# Side-chain changes in a minibinder against a lipocalin-like protein from Pedobacter

Target sequence: MSYKLYMILLGFSLLFACKQSLRTEEIEGKWLYQKVEFLRQNPIIITEGEELKADEPYVVFEKSGKAKIVSSGKILSEGTFVLDGDIIRYEEVLPDGQKRAIPFLVKELNAQKLVFETMDQDTKRITAKKIKF

Starting binder: SLSERERARLERSLERLPVLREAFEEFRRANPELSEAELRAEFYEIALRYEYRGISSAAEAAQQ

Structure prediction before any mutation:
């Protein structure tokens, strides 16, 4: 194996090593939903615009590791989260005290925008914008 | 009971989402003592959970 091929393989490995996991400071905050896509439907069904705006759905990720999902001023879900690579592992606490794991795959994240998909059979893609508390 | 807006919102979801319609019919069958108005009032939050919480199915959304 020539040293040139060796250097190419090393360079390729370094590119993978530069990939970063999600950090809490990147995800913490209040994220107002802008679009919900039901990706398993044919055709894809999209909730957006005035109907979604009227519901005002959002998710909060706190620095403490607490999280909640709210719509129309009502808590739809609350619990805790941990970060695992590019996955938000949300653990909701049901009213009876039982817990349910809901993994969210993060597709896009920057200071103003979060896009994530539910990692389940009926995949939903949620596009959200960061808003102030 | 649901406001007019909430009822209309639920009806639109049921019209658009076959999985949610199927879950509503299952919910009705499980609660034969409830009136249609009571069924809708109780199912409304389940429907919102399905749409906004990333639950894999409406049957899972019915679990509280």
């Amino acid at each position: 194996m020539s040293y040139k091929l060796y250097m190419i393989l090393l360079g390729f490995s370094l590119l993978f090593a530069c990939k970063q996991s999600l950090r809490t400071e990147e995800i913490e905050g209040k994220w107002l939903y802008q679009k919900v896509e039901f990706l398993r439907q044919n055709p894809i069904i999209i909730t957006e615009g005035e109907e979604l705006k009227a519901d005002e759905p959002y998710v909060v990720f706190e620095k403490s590791g607490k999280a909640k999902i709210v719509s129309s001023g009502k808590i739809l879900s609350e619990g805790t989260f941990v970060l695992d690579g590019d996955i938000i592992r949300y653990e909701e606490v049901l009213p009876d005290g039982q817990k349910r794991a809901i993994p969210f795959l993060v597709k896009e994240l920057n200071a103003q925008k979060l896009v994530f998909e539910t990692m389940d059979q009926d995949t939903k893609r949620i596009t959200a914008k960061k808003i102030k508390f | 009971s649901l406001s007019e807006r909430e009822r209309a919102r639920l009806e639109r979801s049921l019209e658009r989402l076959p999985v949610l319609r199927e879950a509503f019919e299952e919910f009705r069958r499980a609660n034969p003592e409830l009136s249609e108005a009571e069924l809708r009032a109780e199912f409304y939050e389940i429907a919102l959970r399905y749409e906004y919480r990333g639950i894999s199915s409406a049957a899972e959304a019915a679990q509280q």

All structures and effects on binding described here were computed rather than measured, and they may be mistaken.

## Helices 1 and 2

The first mutant, E6W+R12K in binder helix 1, greatly underperformed the starting design in silico. E6 had only grazed target K74, while R12 had packed against target E51 and formed a salt bridge with it. The mutant could not be placed reliably on the target. Lysine kept the positive charge, so the bulky tryptophan was a possible cause, but the two effects could not be separated.

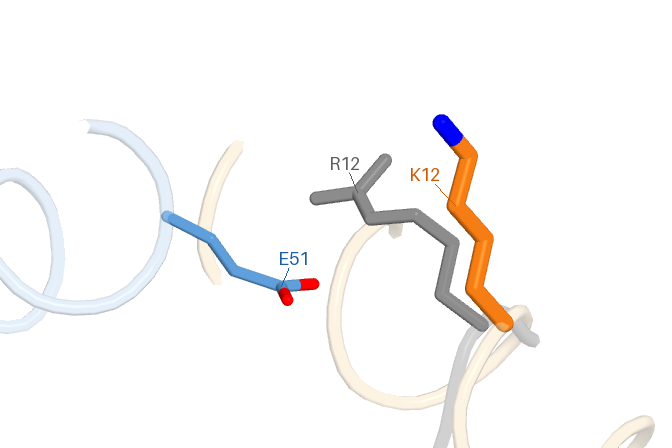
R12K near target E51, overlaid on the parent's pose, with the old side chain in gray, the new one in orange and target residues in blue. In every panel, a dashed line is a polar contact in that particular model; the discussion ignores those that don't recur across predictions.

R9N, in the same helix, was predicted to impair binding. The arginine had formed salt bridges with target E51 and D55, whereas asparagine hydrogen-bonded to D55 and the backbone of A54. Binder R5 and R12 lost their salt bridges as well. This acidic patch therefore seemed to prefer a long, positive side chain at position 9, and the starting design remained the parent.

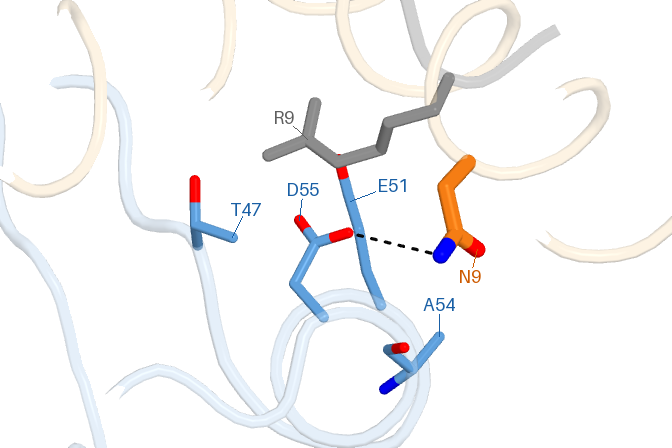
R9N with target T47, E51, A54 and D55.

With V19A in helix 2, the modelled interaction got stronger, and this mutant became the parent. Valine had only brushed target Q41, and alanine made no persistent contact, so the contacts did not explain the gain. Alanine favors helices more than valine does and may have steadied the binder itself.

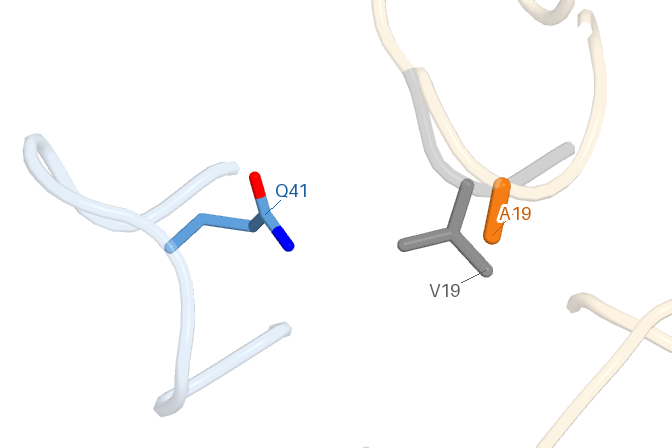
V19A beside target Q41.

The neighboring change P18Y was expected to reduce affinity sharply. Proline had likewise made only marginal contact with target Q41, yet the mutant had no dependable binding pose. Proline often helps start a helix, and replacing it with a large aromatic residue may have disturbed the turn carrying binder L17, which packed against target F38 and I45.

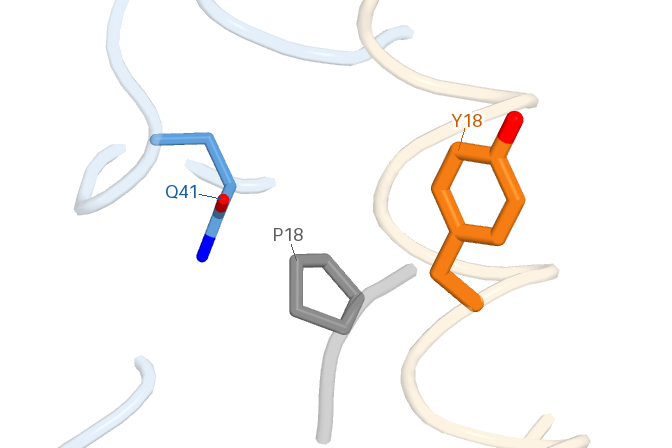
P18Y near target Q41, overlaid on the parent's pose.

## Helix 3 and the flanking contacts

The mutant E51G+G54S fell far below the parent in silico. Binder E51, in helix 3, had rested on target F38 and hydrogen-bonded to T47, while G54, in the next loop, lay lightly against target I102, F104, T118 and D120. No trustworthy pose emerged. Glycine may have loosened the helix and left F38 less covered, or serine may have crowded the loop.

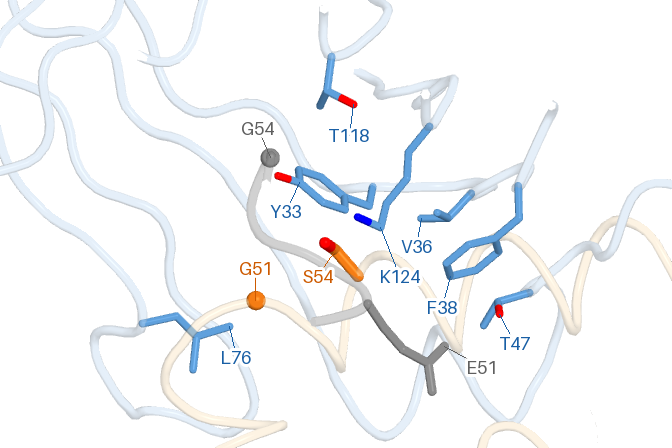
E51G+G54S overlaid on the parent's pose, among target residues including F38, T47, T118 and K124.

Y52S, also in helix 3, was predicted to impair binding severely. The tyrosine had nestled among target Y33, V36, D55, P57, S71 and L76, hydrogen-bonding to D55 and, through its own backbone, to Y33. The serine mutant could not be docked with any certainty. Serine retained a hydroxyl but presumably lacked the bulk to fill this pocket and the length to reach D55.

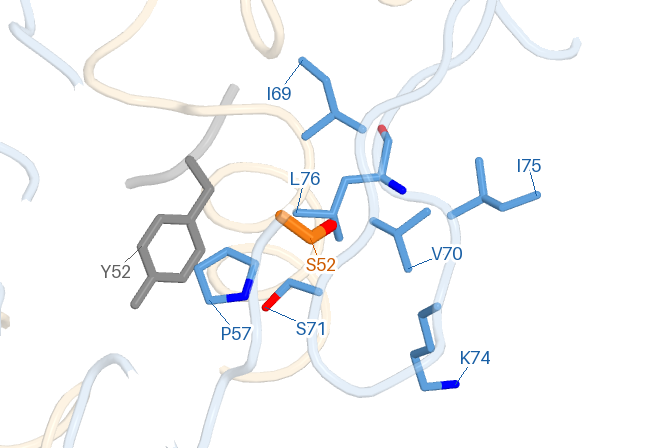
Y52S overlaid on the parent's pose, near target residues including P57, S71 and L76.

Back in helix 1, R5E made the modelled interaction much weaker. R5 had formed a salt bridge with target D55, and after the charge reversal no reliable complex was obtained. A glutamate facing this acidic surface would probably have been repelled, a greater penalty than merely losing the bridge.

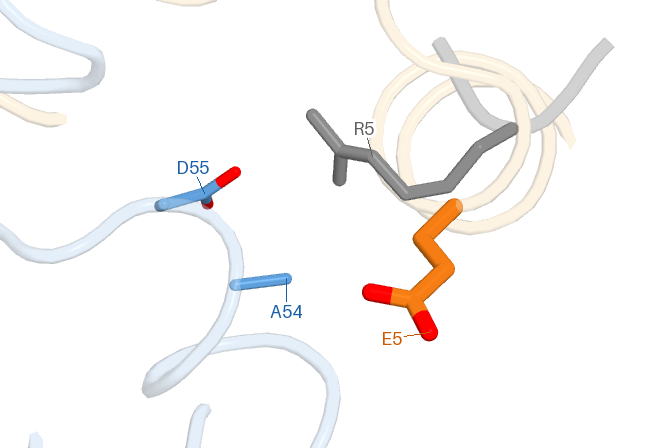
R5E near target A54 and D55, overlaid on the parent's pose.

E60M, in helix 4, left predicted affinity about the same and was not retained. The backbone hydrogen bond from position 60 to target R100 disappeared, and methionine found no lasting partner. Binder S57 meanwhile gained hydrogen bonds to target D122, which may have compensated at this edge of the interface.

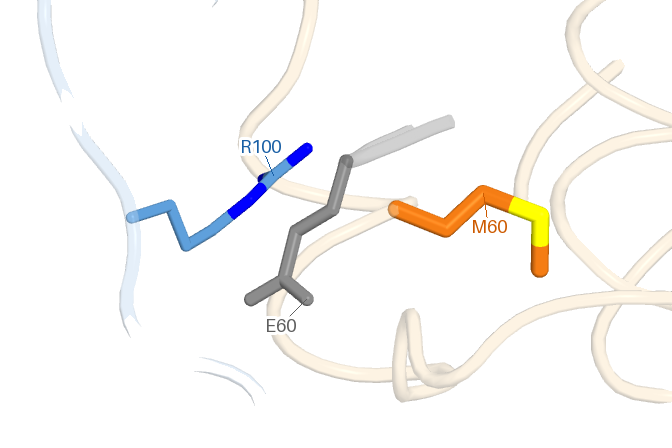
E60M beside target R100.

R12Y+Y52I underperformed the parent in silico by a wide margin. Tyrosine at position 12 packed against target E51 but could not form a salt bridge. Isoleucine at 52 kept the backbone bond to target Y33 and the packing against P57, S71 and L76, but lost touch with V36 and D55. Poorer filling of the pocket would agree with the serine result, although the change at 12 may have contributed.

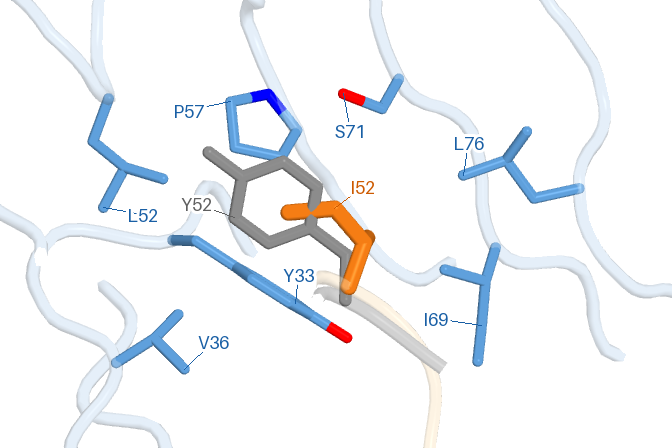
Y52I among target residues including Y33, V36, P57 and L76.

For R9V+Y52N, a large reduction in affinity was expected, and the binder's position became uncertain. Valine could not reproduce the salt bridges of R9 with target E51 and D55, and asparagine offered polarity without the broad ring of Y52. Both positions had already proved sensitive to single changes, so either could have been responsible.

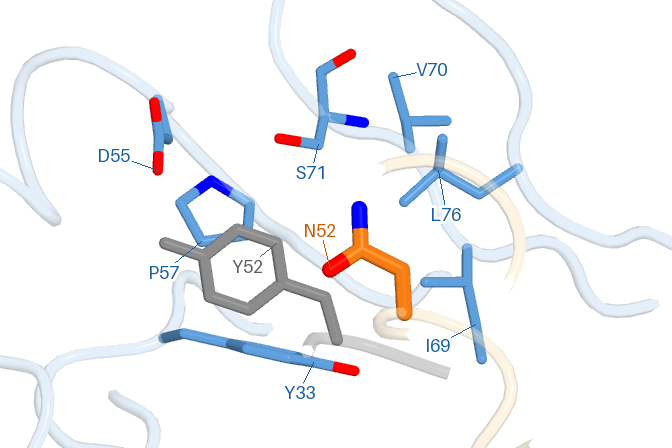
Y52N overlaid on the parent's pose, near target residues including Y33, D55, P57 and L76.

## Helix 3 and the following loop

E51Q had little effect on the modelled interaction, and the parent was kept. Glutamine still packed against target F38, although the hydrogen bond to T47 was gone. Neither that bond nor the negative charge at binder position 51 therefore appeared essential.

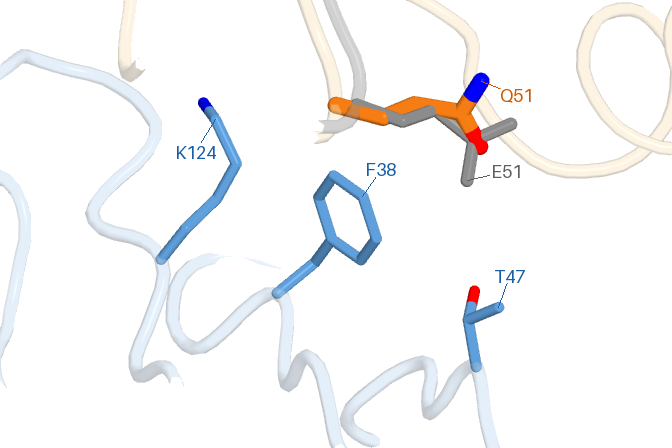
E51Q with target F38, T47 and K124.

R53G, in the loop after helix 3, was predicted to improve binding and was carried forward. Arginine had hydrogen-bonded to the backbone of target L76 and formed a salt bridge with E92, but it also lay close to the like charge of target R100. Glycine made only faint contacts, and binder R49 took over the bonds to L76 and E92. The change may thus have eased repulsion, or freed the loop to bend, while preserving the useful interactions.

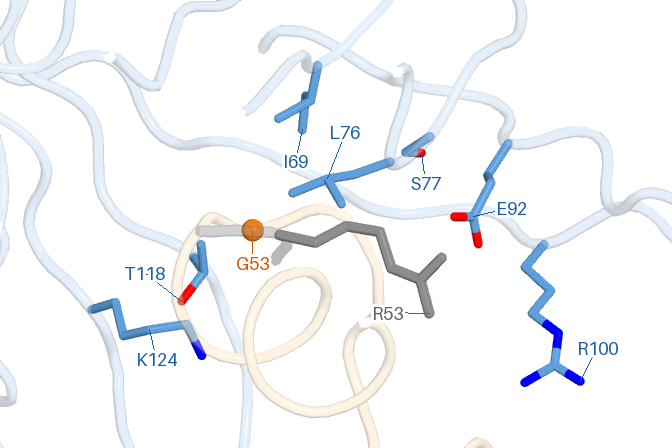
R53G among target residues including L76, S77, E92 and R100.

The charge reversal E51K performed on a par with the parent in silico and was set aside. Binder residue 51 left target F38 and formed salt bridges with target E51 and D55. At the same time, binder R5 lost its bridge to D55 and R9 its bridge to target E51. The lysine seemed to exchange partners with these arginines rather than add to the attraction.

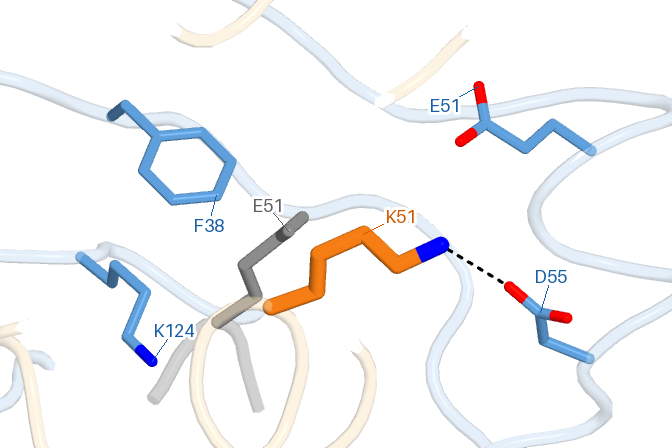
E51K in the binder with target F38, E51, D55 and K124.

The loop change I55A was expected to enhance affinity, and it gave the next parent. Isoleucine had only skimmed target E92, R100, I102 and D120, and alanine was similarly detached. Elsewhere, binder Y50 regained its packing against target F38 and E60 its backbone bond to R100, although R49 lost its bridge to E92. A smaller side chain may have let the surrounding segments settle more closely.

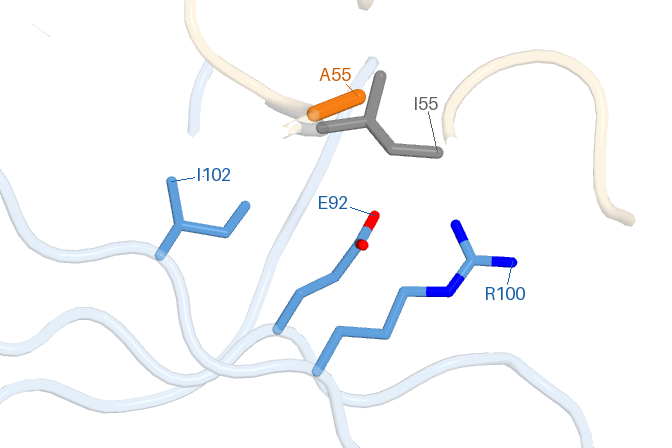
I55A near target E92, R100 and I102.

With L48W in helix 3, the modelled interaction got far weaker. Tryptophan packed against target L76 just as leucine had. Binder R16 lost a salt bridge with target E51, but new contacts appeared with target T47, D120 and K124, so the contacts gave no clear reason for so large a decline. The indole may have been too bulky for this site.

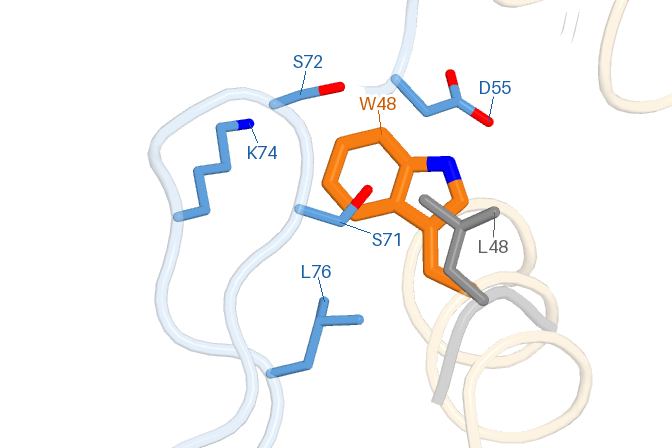
L48W among target residues including S71, K74 and L76.

## Contacts around target R100 and L76

A58R, in helix 4, underperformed the parent in silico. Alanine had been at the fringe of target D122, whereas arginine hovered near target R100. Binder E60 lost its packing and backbone bond with R100, and new contacts from A55 apparently did not make up for this. Extra positive charge beside the target's arginine was a plausible cause.

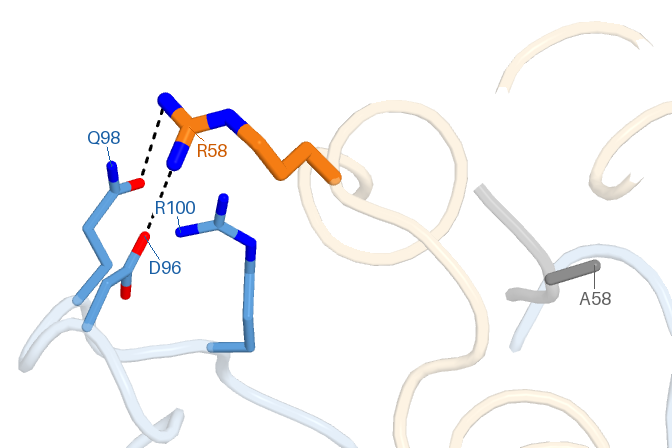
A58R near target D96, Q98 and R100, with the parent overlaid on the mutant's pose.

R12N+R49K was predicted to improve binding, and both changes were kept. In helix 1, asparagine replaced the salt bridge to target E51 with a hydrogen bond, showing that a charge at position 12 was not required. In helix 3, R49 had been only loosely near target L76 and E92, whereas lysine packed against L76 and formed a salt bridge with E92, despite lying near R100. That closer fit could explain the gain, but neither change was tested alone.

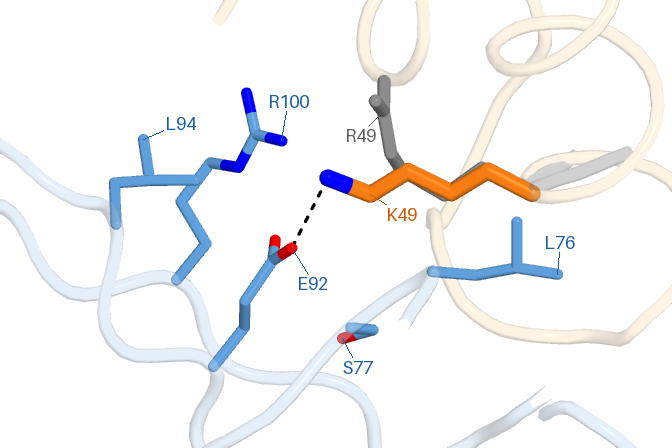
R49K with target L76, S77, E92, L94 and R100.

L48H+Y52K was expected to reduce affinity greatly, and no credible pose was found. Histidine put a polar ring where leucine had packed against target L76. Lysine might in principle have paired with target D55, but it lacked the flat surface that tyrosine presented to Y33, V36 and P57. Their separate effects were unknown, though the result agreed with earlier losses at both positions.

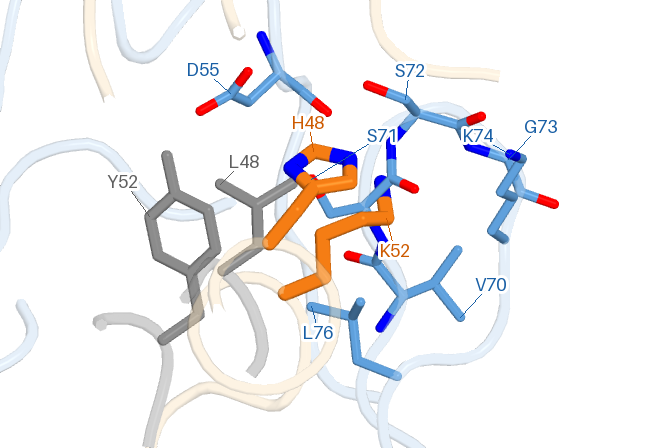
L48H+Y52K overlaid on the parent's pose, near target residues including D55, S71, K74 and L76.

## The interface as a whole

The best design carried R12N+V19A+R49K+R53G+I55A. It far outperformed the starting binder in silico, and its interface was predicted with confidence.

Final binder: SLSERERARLENSLERLPALREAFEEFRRANPELSEAELRAEFYEIALKYEYGGASSAAEAAQQ

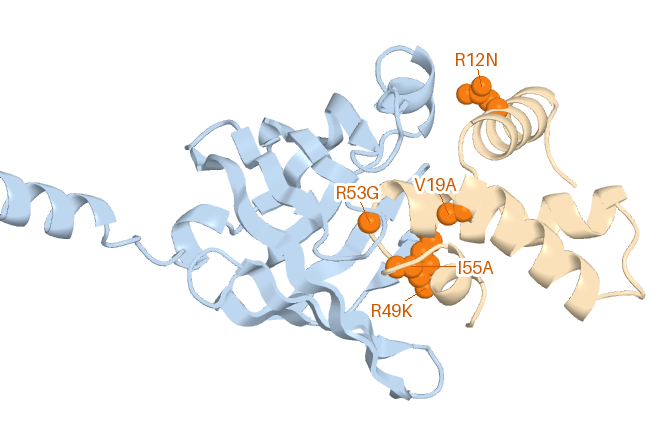
The final complex, with the target in pale blue, the binder in pale orange and the side chains that differ from the start as orange spheres.

The predictions favored an interface centered on binder Y52, with its ring among target Y33, V36, P57 and L76 and a hydrogen bond to D55. Every mutant that replaced it fared much worse, although only serine was tested alone. Around it, leucine suited position 48 against target L76, and binder L17 and Y50 covered target F38, though these last two were never varied. Position 51 accepted glutamate, glutamine or lysine.

The acidic patch at target E51 and D55 favored arginine at binder positions 5 and 9, supported by R16, while a neutral hydrogen-bond donor sufficed at 12. On the other flank, the best design paired K49 with target E92, and small residues were preferred at loop positions 53 and 55, as at position 19. The models argued against an acid at position 5, a shorter neutral residue at 9, tyrosine in place of P18, tryptophan at 48, and arginine at 53 or 58 near target R100.